# Mutating a minibinder against CheD

A phenylalanine flanked by a methionine and an alanine sits in one loop of this site on the probable chemoreceptor glutamine deamidase CheD, from an unclassified Candidatus Margulisiibacteriota organism. A 78-residue helical minibinder is modelled against it.

Target sequence: MTEMVISVGLGEVHVSKDPSVVLAAHGLGSCIGLLAYDPIHKIGGLAHILLPDSTIIKVCDNKGKFADTAIPYLIELMKGQGAIQINLMIKIAGGAQMFAVPGMNSKMNIGEKNIIAVKRALSQVNLKIKAEEVGGHTGRTVKLFVKDGTSLIRTAGLNEKVF

Starting binder: DEEEIIEFAILFDNEFSELLDEYDEDDEDVDDIVDDFIEKFFEKYEGDFKPDLFSPEIREALRDEAAEQLKKLKEKLQ

The predicted pose of the binder on its target:
């Protein structure tokens, strides 16, 4: 039985109830991968969030880029598939600071700001985080198995693990 | 202005993290891998961001940090 991996790109939000689907967010540096799963209805969602707040830059048409817009949007899409918000199990990963570049150091602290913003947006919709692998200086990749909600994380140089 | 710097940094972090995730301790030289990555990244995004971000000084700083990270990864895998 072959799994179908769907890569959730920068600023994208994907939802599925197809048990053959694995949602993946690759190369989480300062970005946040937000995994949502309804274990009752077997519905998975993944958001690849870039920025903490839609007011940091001029409004764009991509709700998935910002923590404050992506999280409500992900929940809306999951509910449209039949998910129940109170059932959602939430996991987050990313928010690292991988590089310190001359002339850009004061602007490069976006990973920490993303962590704070994601937690704030989740609190505003009354969702608690079940697991988190955030911060630090290393990149990560996450996978969410729609079949059963299994969540995997791989940090560069380490074996993939359940989180 | 600040927005461009942040977007540039996000793209660089993301693409390099994908390279590290796919890295295998094969026969390729770390410096060759990093130089190729930096060249392709700068070519891909030149014109999308203000020219200051593509200066030789920033390029060299990013290359040096990337090489250090990949060397540490290679050592960890050995």
């Amino acid at each position: 039985m072959t799994e179908m991996v769907i890569s959730v790109g920068l600023g994208e939000v994907h939802v599925s109830k197809d048990p053959s689907v694995v949602l993946a967010a690759h190369g989480l540096g300062s970005c946040i991968g937000l995994l949502a799963y309804d274990p009752i209805h077997k519905i998975g969602g993944l958001a690849h969030i870039l920025l903490p707040d839609s007011t940091i830059i001029k409004v764009c048409d991509n709700k998935g880029k910002f923590a404050d817009t992506a999280i409500p949007y992900l929940i809306e899409l999951m509910k449209g598939q039949g998910a129940i918000q109170i059932n959602l199990m939430i996991k987050i990963a990313g928010g690292a600071q991988m590089f310190a570049v001359p002339g850009m150091n004061s602007k490069m602290n976006i990973g920490e700001k993303n962590i704070i913003a994601v937690k704030r947006a989740l609190s505003q919709v009354n969702l608690k985080i079940k697991a988190e692998e955030v911060g630090g200086h290393t990149g990560r990749t996450v996978k969410l198995f729609v079949k059963d909600g299994t969540s995997l994380i791989r940090t560069a140089g380490l074996n993939e693990k359940v989180f | 202005d600040e927005e461009e710097i942040i977007e540039f940094a996000i793209l660089f972090d993301n693409e390099f993290s994908e390279l590290l995730d796919e890295y295998d301790e094969d026969d390729e030289d770390v410096d060759d891998i990093v130089d190729d990555f930096i060249e392709k990244f700068f070519e891909k995004y030149e014109g999308d961001f203000k020219p200051d971000l593509f200066s030789p000084e920033i390029r060299e700083a990013l290359r040096d940090e990337a090489a250090e990270q990949l060397k540490k990864l290679k050592e960890k895998l050995q």

All structures and binding outcomes here come from a predictive model, not from experiments. Each trial mutates the binder and is compared with the parent sequence, the best design up to that point.

## Helices 1 and 3 against the target's loops

What happens when D13L, D21R and E65Q are made together?

Predicted affinity is far lower, and the model cannot place the variant with confidence. In the parent sequence, D13 on helix 1 lies against target G29, M98 and F99, while E65 on helix 3 hydrogen-bonds to the target's A100 backbone. D21 forms a salt bridge with target R154, so an arginine there may be repelled, but no mutation is isolated.

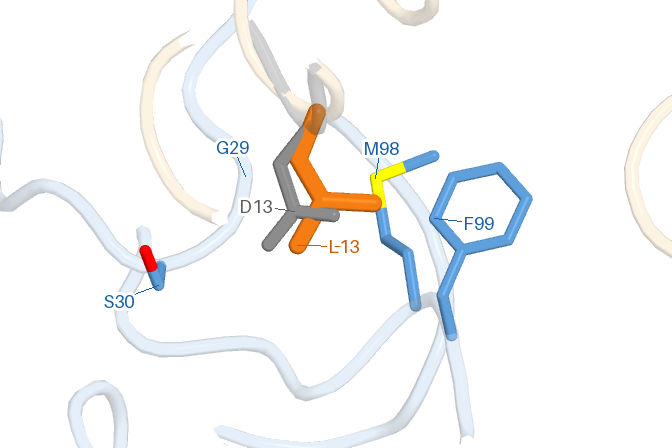
D13L, overlaid on the parent's pose near target G29, S30, M98 and F99, with the old side chain gray, the new one orange and the target blue. In every panel, a dashed line is a polar contact in that particular model; only those that persist from model to model count as bonds in the text.

How do I10M, N14E and E18R fare on helix 1?

The variant scores below the parent sequence. I10 touches target L50, L51 and I110, whereas methionine keeps only L50. N14 hydrogen-bonds to the target backbone at H26 and G27; glutamate, which lacks an amide donor, bonds to target H48 instead. R18 only grazes target H26 and G27.

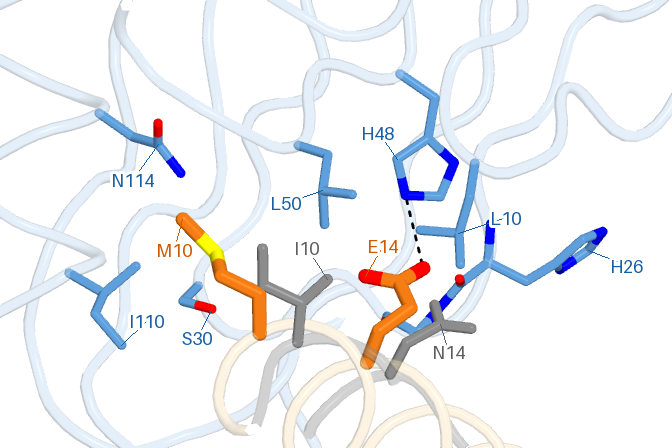
N14E and I10M near target L10, H26, G27, H48, L50 and I110.

What follows from S17H, A66T and L73N?

Together they are predicted to impair binding. H17 reaches target G29 and G139 but gives up the serine's contact with M98. On helix 3, T66 scarcely meets target F99, and N73 remains peripheral. Binder E65 and Q69 lose their hydrogen bonds to the target backbone, suggesting that this helix sits less well.

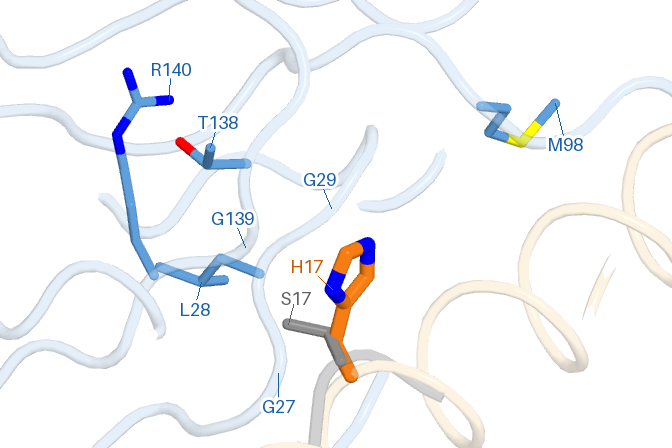
S17H near target G27, G29, M98 and G139.

What about I6L on helix 1 with L53F in a binder loop?

This pair is predicted to bind worse. L6 keeps target I110 and adds L51, while F53 reaches target M104 from a position that had no lasting contact. These gains do not explain the outcome.

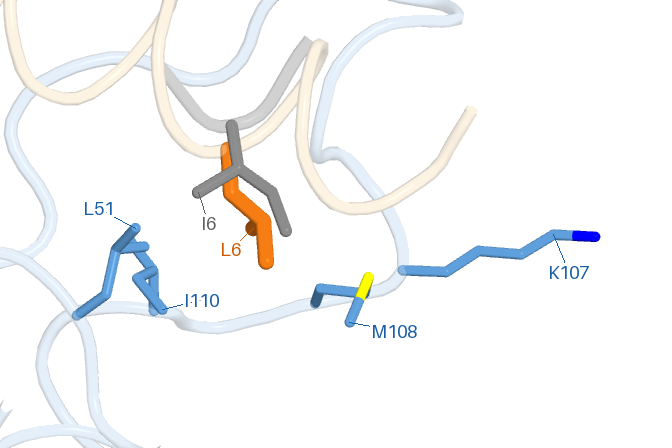
I6L near target L51, K107, M108 and I110.

How does the model judge L11Q, F16W and D21L?

Predicted affinity is far higher, and this variant becomes the parent sequence. L21 gives up the salt bridge to target R154 and the hydrogen bond to T141, but keeps its backbone bond to R154 and lies against G139, R140, R154, T155 and A156. That broader fit may outweigh the lost charge pair. W16 stays on target F99, which binder L62 now joins, and position 11 still just brushes target L10. Any of the three may contribute.

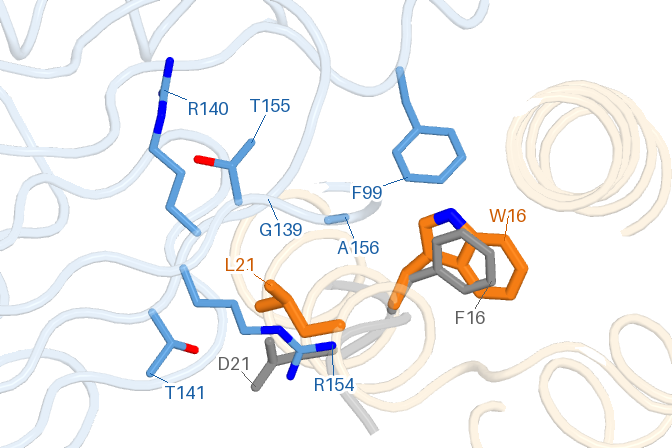
D21L and F16W near target F99, G139, R140, R154 and A156.

## Around target G27, S30 and F99

What do D13S and N14S do?

They are predicted to impair binding greatly. In the current parent, D13 hydrogen-bonds to target S30 and touches G29, M98 and F99; serine loses the bond and hardly reaches the surface. S14 keeps the bond to target G27 but not H26. Both serines are probably too short for the full network.

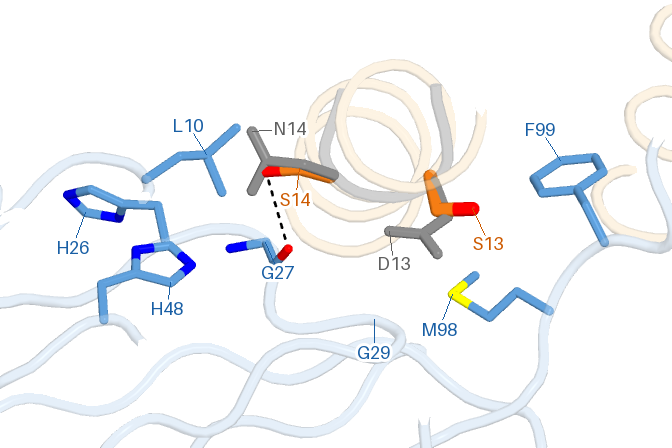
D13S and N14S near target H26, G27, G29, M98 and F99.

What is the effect of L20M, E65V and A66H?

The variant is less likely to bind, by the model. Position 20 stays marginal. V65 loses both target F99 and the bond to A100, while H66 trades F99 for a bond to the target's M98 backbone. Binder D13 and W16 also leave F99 as F8 and A9 arrive, so the pocket around that ring seems rearranged.

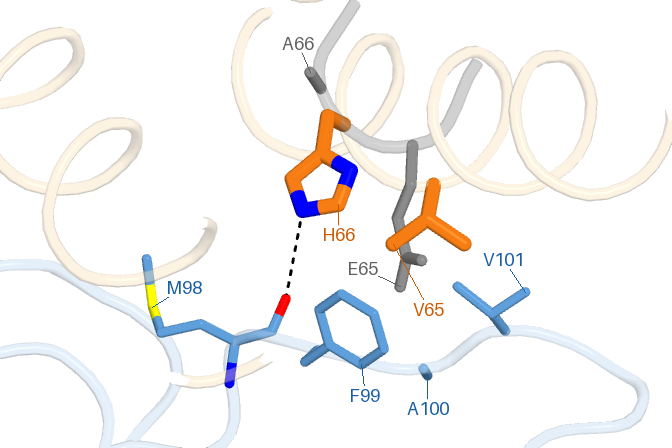
E65V and A66H near target M98, F99, A100 and V101.

Where do S17L, L21M and E65A leave the design?

It scores far below the parent sequence. M21 keeps the leucine's contacts, and L17 adds target G139. A65 still touches target F99 but cannot hydrogen-bond to A100. The bonds from binder D13 to target S30 and binder Q69 to target M98 also vanish, perhaps because a bulky residue 17 displaces the helices.

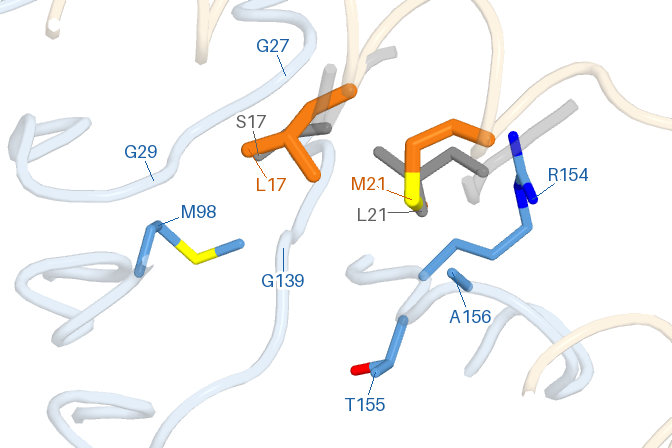
L21M and S17L near target G27, M98, G139, R154 and A156.

How does D13S behave alongside L20Q?

Predicted affinity is much lower. S13 retains only target M98, losing G29, F99 and the S30 bond. Q20 gains a bond to the target's G139 backbone and contact with A156. Two poor variants now share D13S, which casts suspicion on it without isolating it.

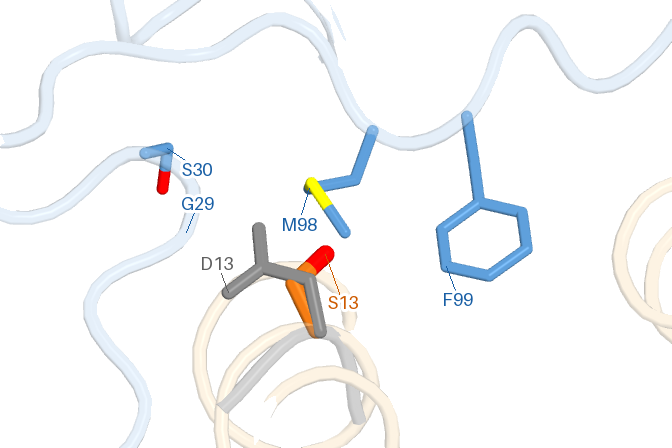
D13S near target G29, S30, M98 and F99.

## Along helix 1

What comes of E3L with L21T?

The pair is predicted to improve binding and is carried forward. T21 keeps target G139, R140 and A156, and restores the hydrogen bond to T141 that aspartate once made. Threonine's methyl and hydroxyl groups plausibly suit this partly polar patch. L3 only skims target L51, I56 and I57, where glutamate rested on I57; its share is unknown.

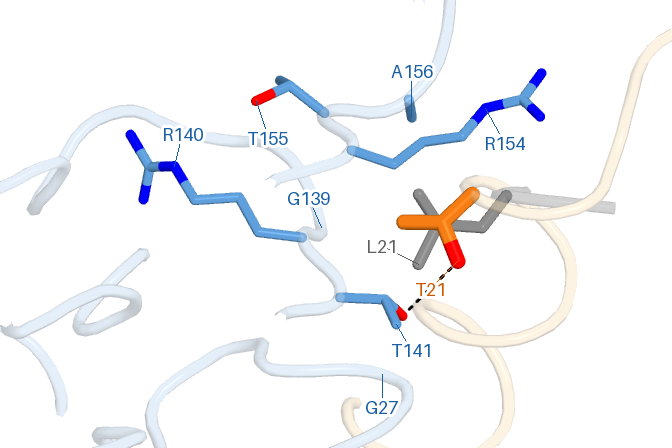
L21T near target G139, R140, T141, R154 and A156.

And I10V with E18K?

This variant scores above the parent sequence and replaces it. I10 now touches target L50 and L51, whereas V10 touches L50 and I110. K18 keeps target H26 and adds G27, and binder D13 gains a bond to the target's S30 backbone. The smaller valine may let the helix settle closer, though lysine could matter as much.

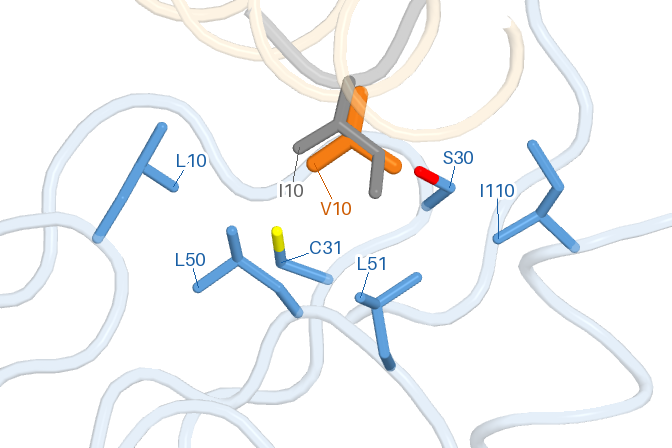
I10V near target S30, L50, L51 and I110.

What changes with L3E, F12L and L62I?

Predicted affinity is lower. E3 returns to target I57, and L12 and I62 both still touch target F99, although position 12 loses its aromatic ring. Elsewhere, binder E2, F8 and A9 lose target M104, P102 and V101 respectively. Other contacts appear, so the cause is unclear.

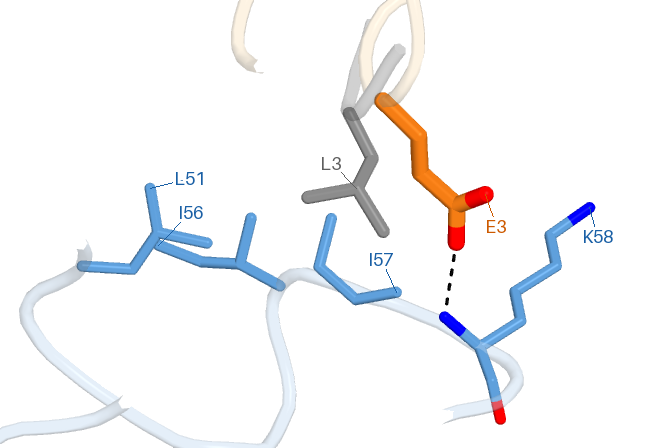
L3E near target L51, I56, I57 and K58.

## The M98 loop and the G139 patch

What do E60A and Q69R do on helix 3?

The variant is predicted to bind far worse. Position 60 has no lasting target contact either way. R69 keeps the hydrogen bond to the target's M98 backbone but loses F99, and binder E2, F8 and A9 again lose their partners. Arginine may fit poorly here, although E60A could act through the binder's fold.

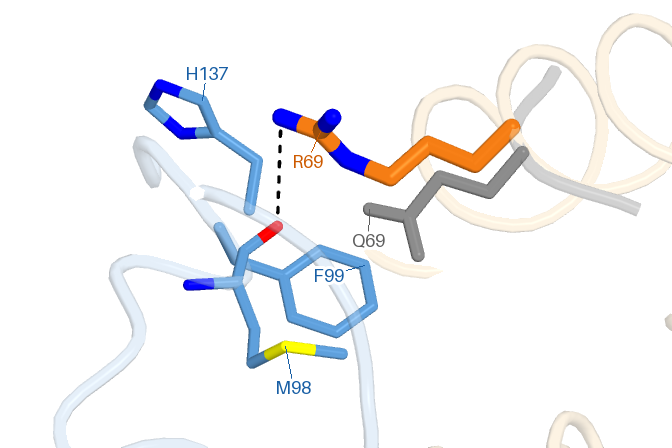
Q69R near target M98, F99 and H137.

What if Q69R accompanies L20Q and T21L?

The variant is much less likely to bind, by the model. Q20 again bonds to target G139, and L21 exchanges the T141 bond for wider packing. R69 keeps both target M98 and F99 this time, so losing F99 cannot be a general explanation. The same E2, F8 and A9 contacts disappear from the binder.

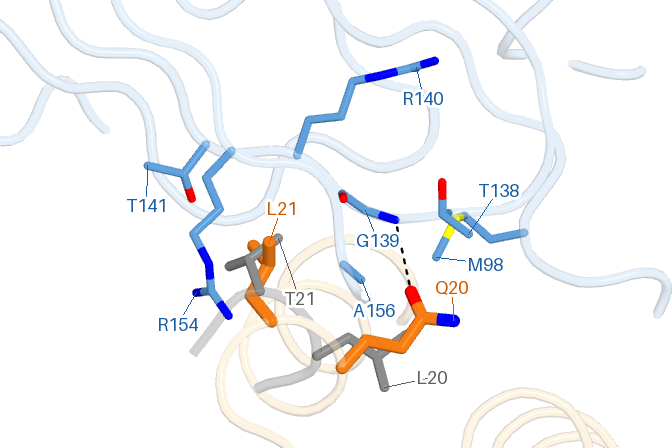
T21L and L20Q near target G139, R140, T141, R154 and A156.

How do L3E, T21L and Q69R combine?

They are predicted to impair binding. E3 rests on target I57, and L21 again lacks the T141 bond. R69 touches target F99 but moves its hydrogen bond to the Q97 backbone. With positions 3 and 21 both reverted, the effect of arginine cannot be separated.

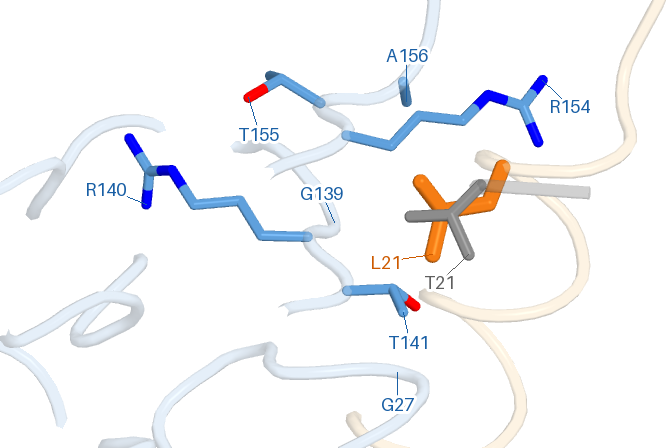
T21L near target G139, R140, T141, R154 and A156.

## What the target wants

The best design carries E3L, I10V, L11Q, F16W, E18K and D21T. It scores far above the start, and its modelled interface is confident.

Final binder: DELEIIEFAVQFDNEWSKLLTEYDEDDEDVDDIVDDFIEKFFEKYEGDFKPDLFSPEIREALRDEAAEQLKKLKEKLQ

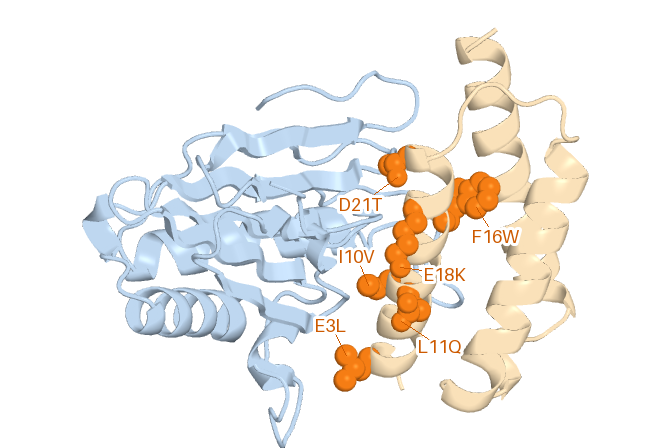
The final complex, with the target pale blue, the binder pale orange and side chains that differ from the start as orange spheres.

The predictions favor enclosing target F99 with binder aromatics at 12 and 16, leucine at 62, alanine at 66, glutamate at 65 and glutamine at 69. Along helix 1, they favor D13 and N14 for hydrogen bonds to target S30, H26 and G27, a small serine at 17 and lysine at 18. Branched hydrophobic residues, I6 and V10, cover the target's L50 and I110 patch. At binder position 21, the preferred design has threonine, which both packs and bonds to target T141.

The predictions disfavor variants that replace D13, N14 or E65, enlarge positions 17 or 66, or introduce glutamine at 20 or arginine at 21 or 69. Every mutation was tested in company, so these are tendencies, and extra contacts alone do not ensure higher predicted affinity.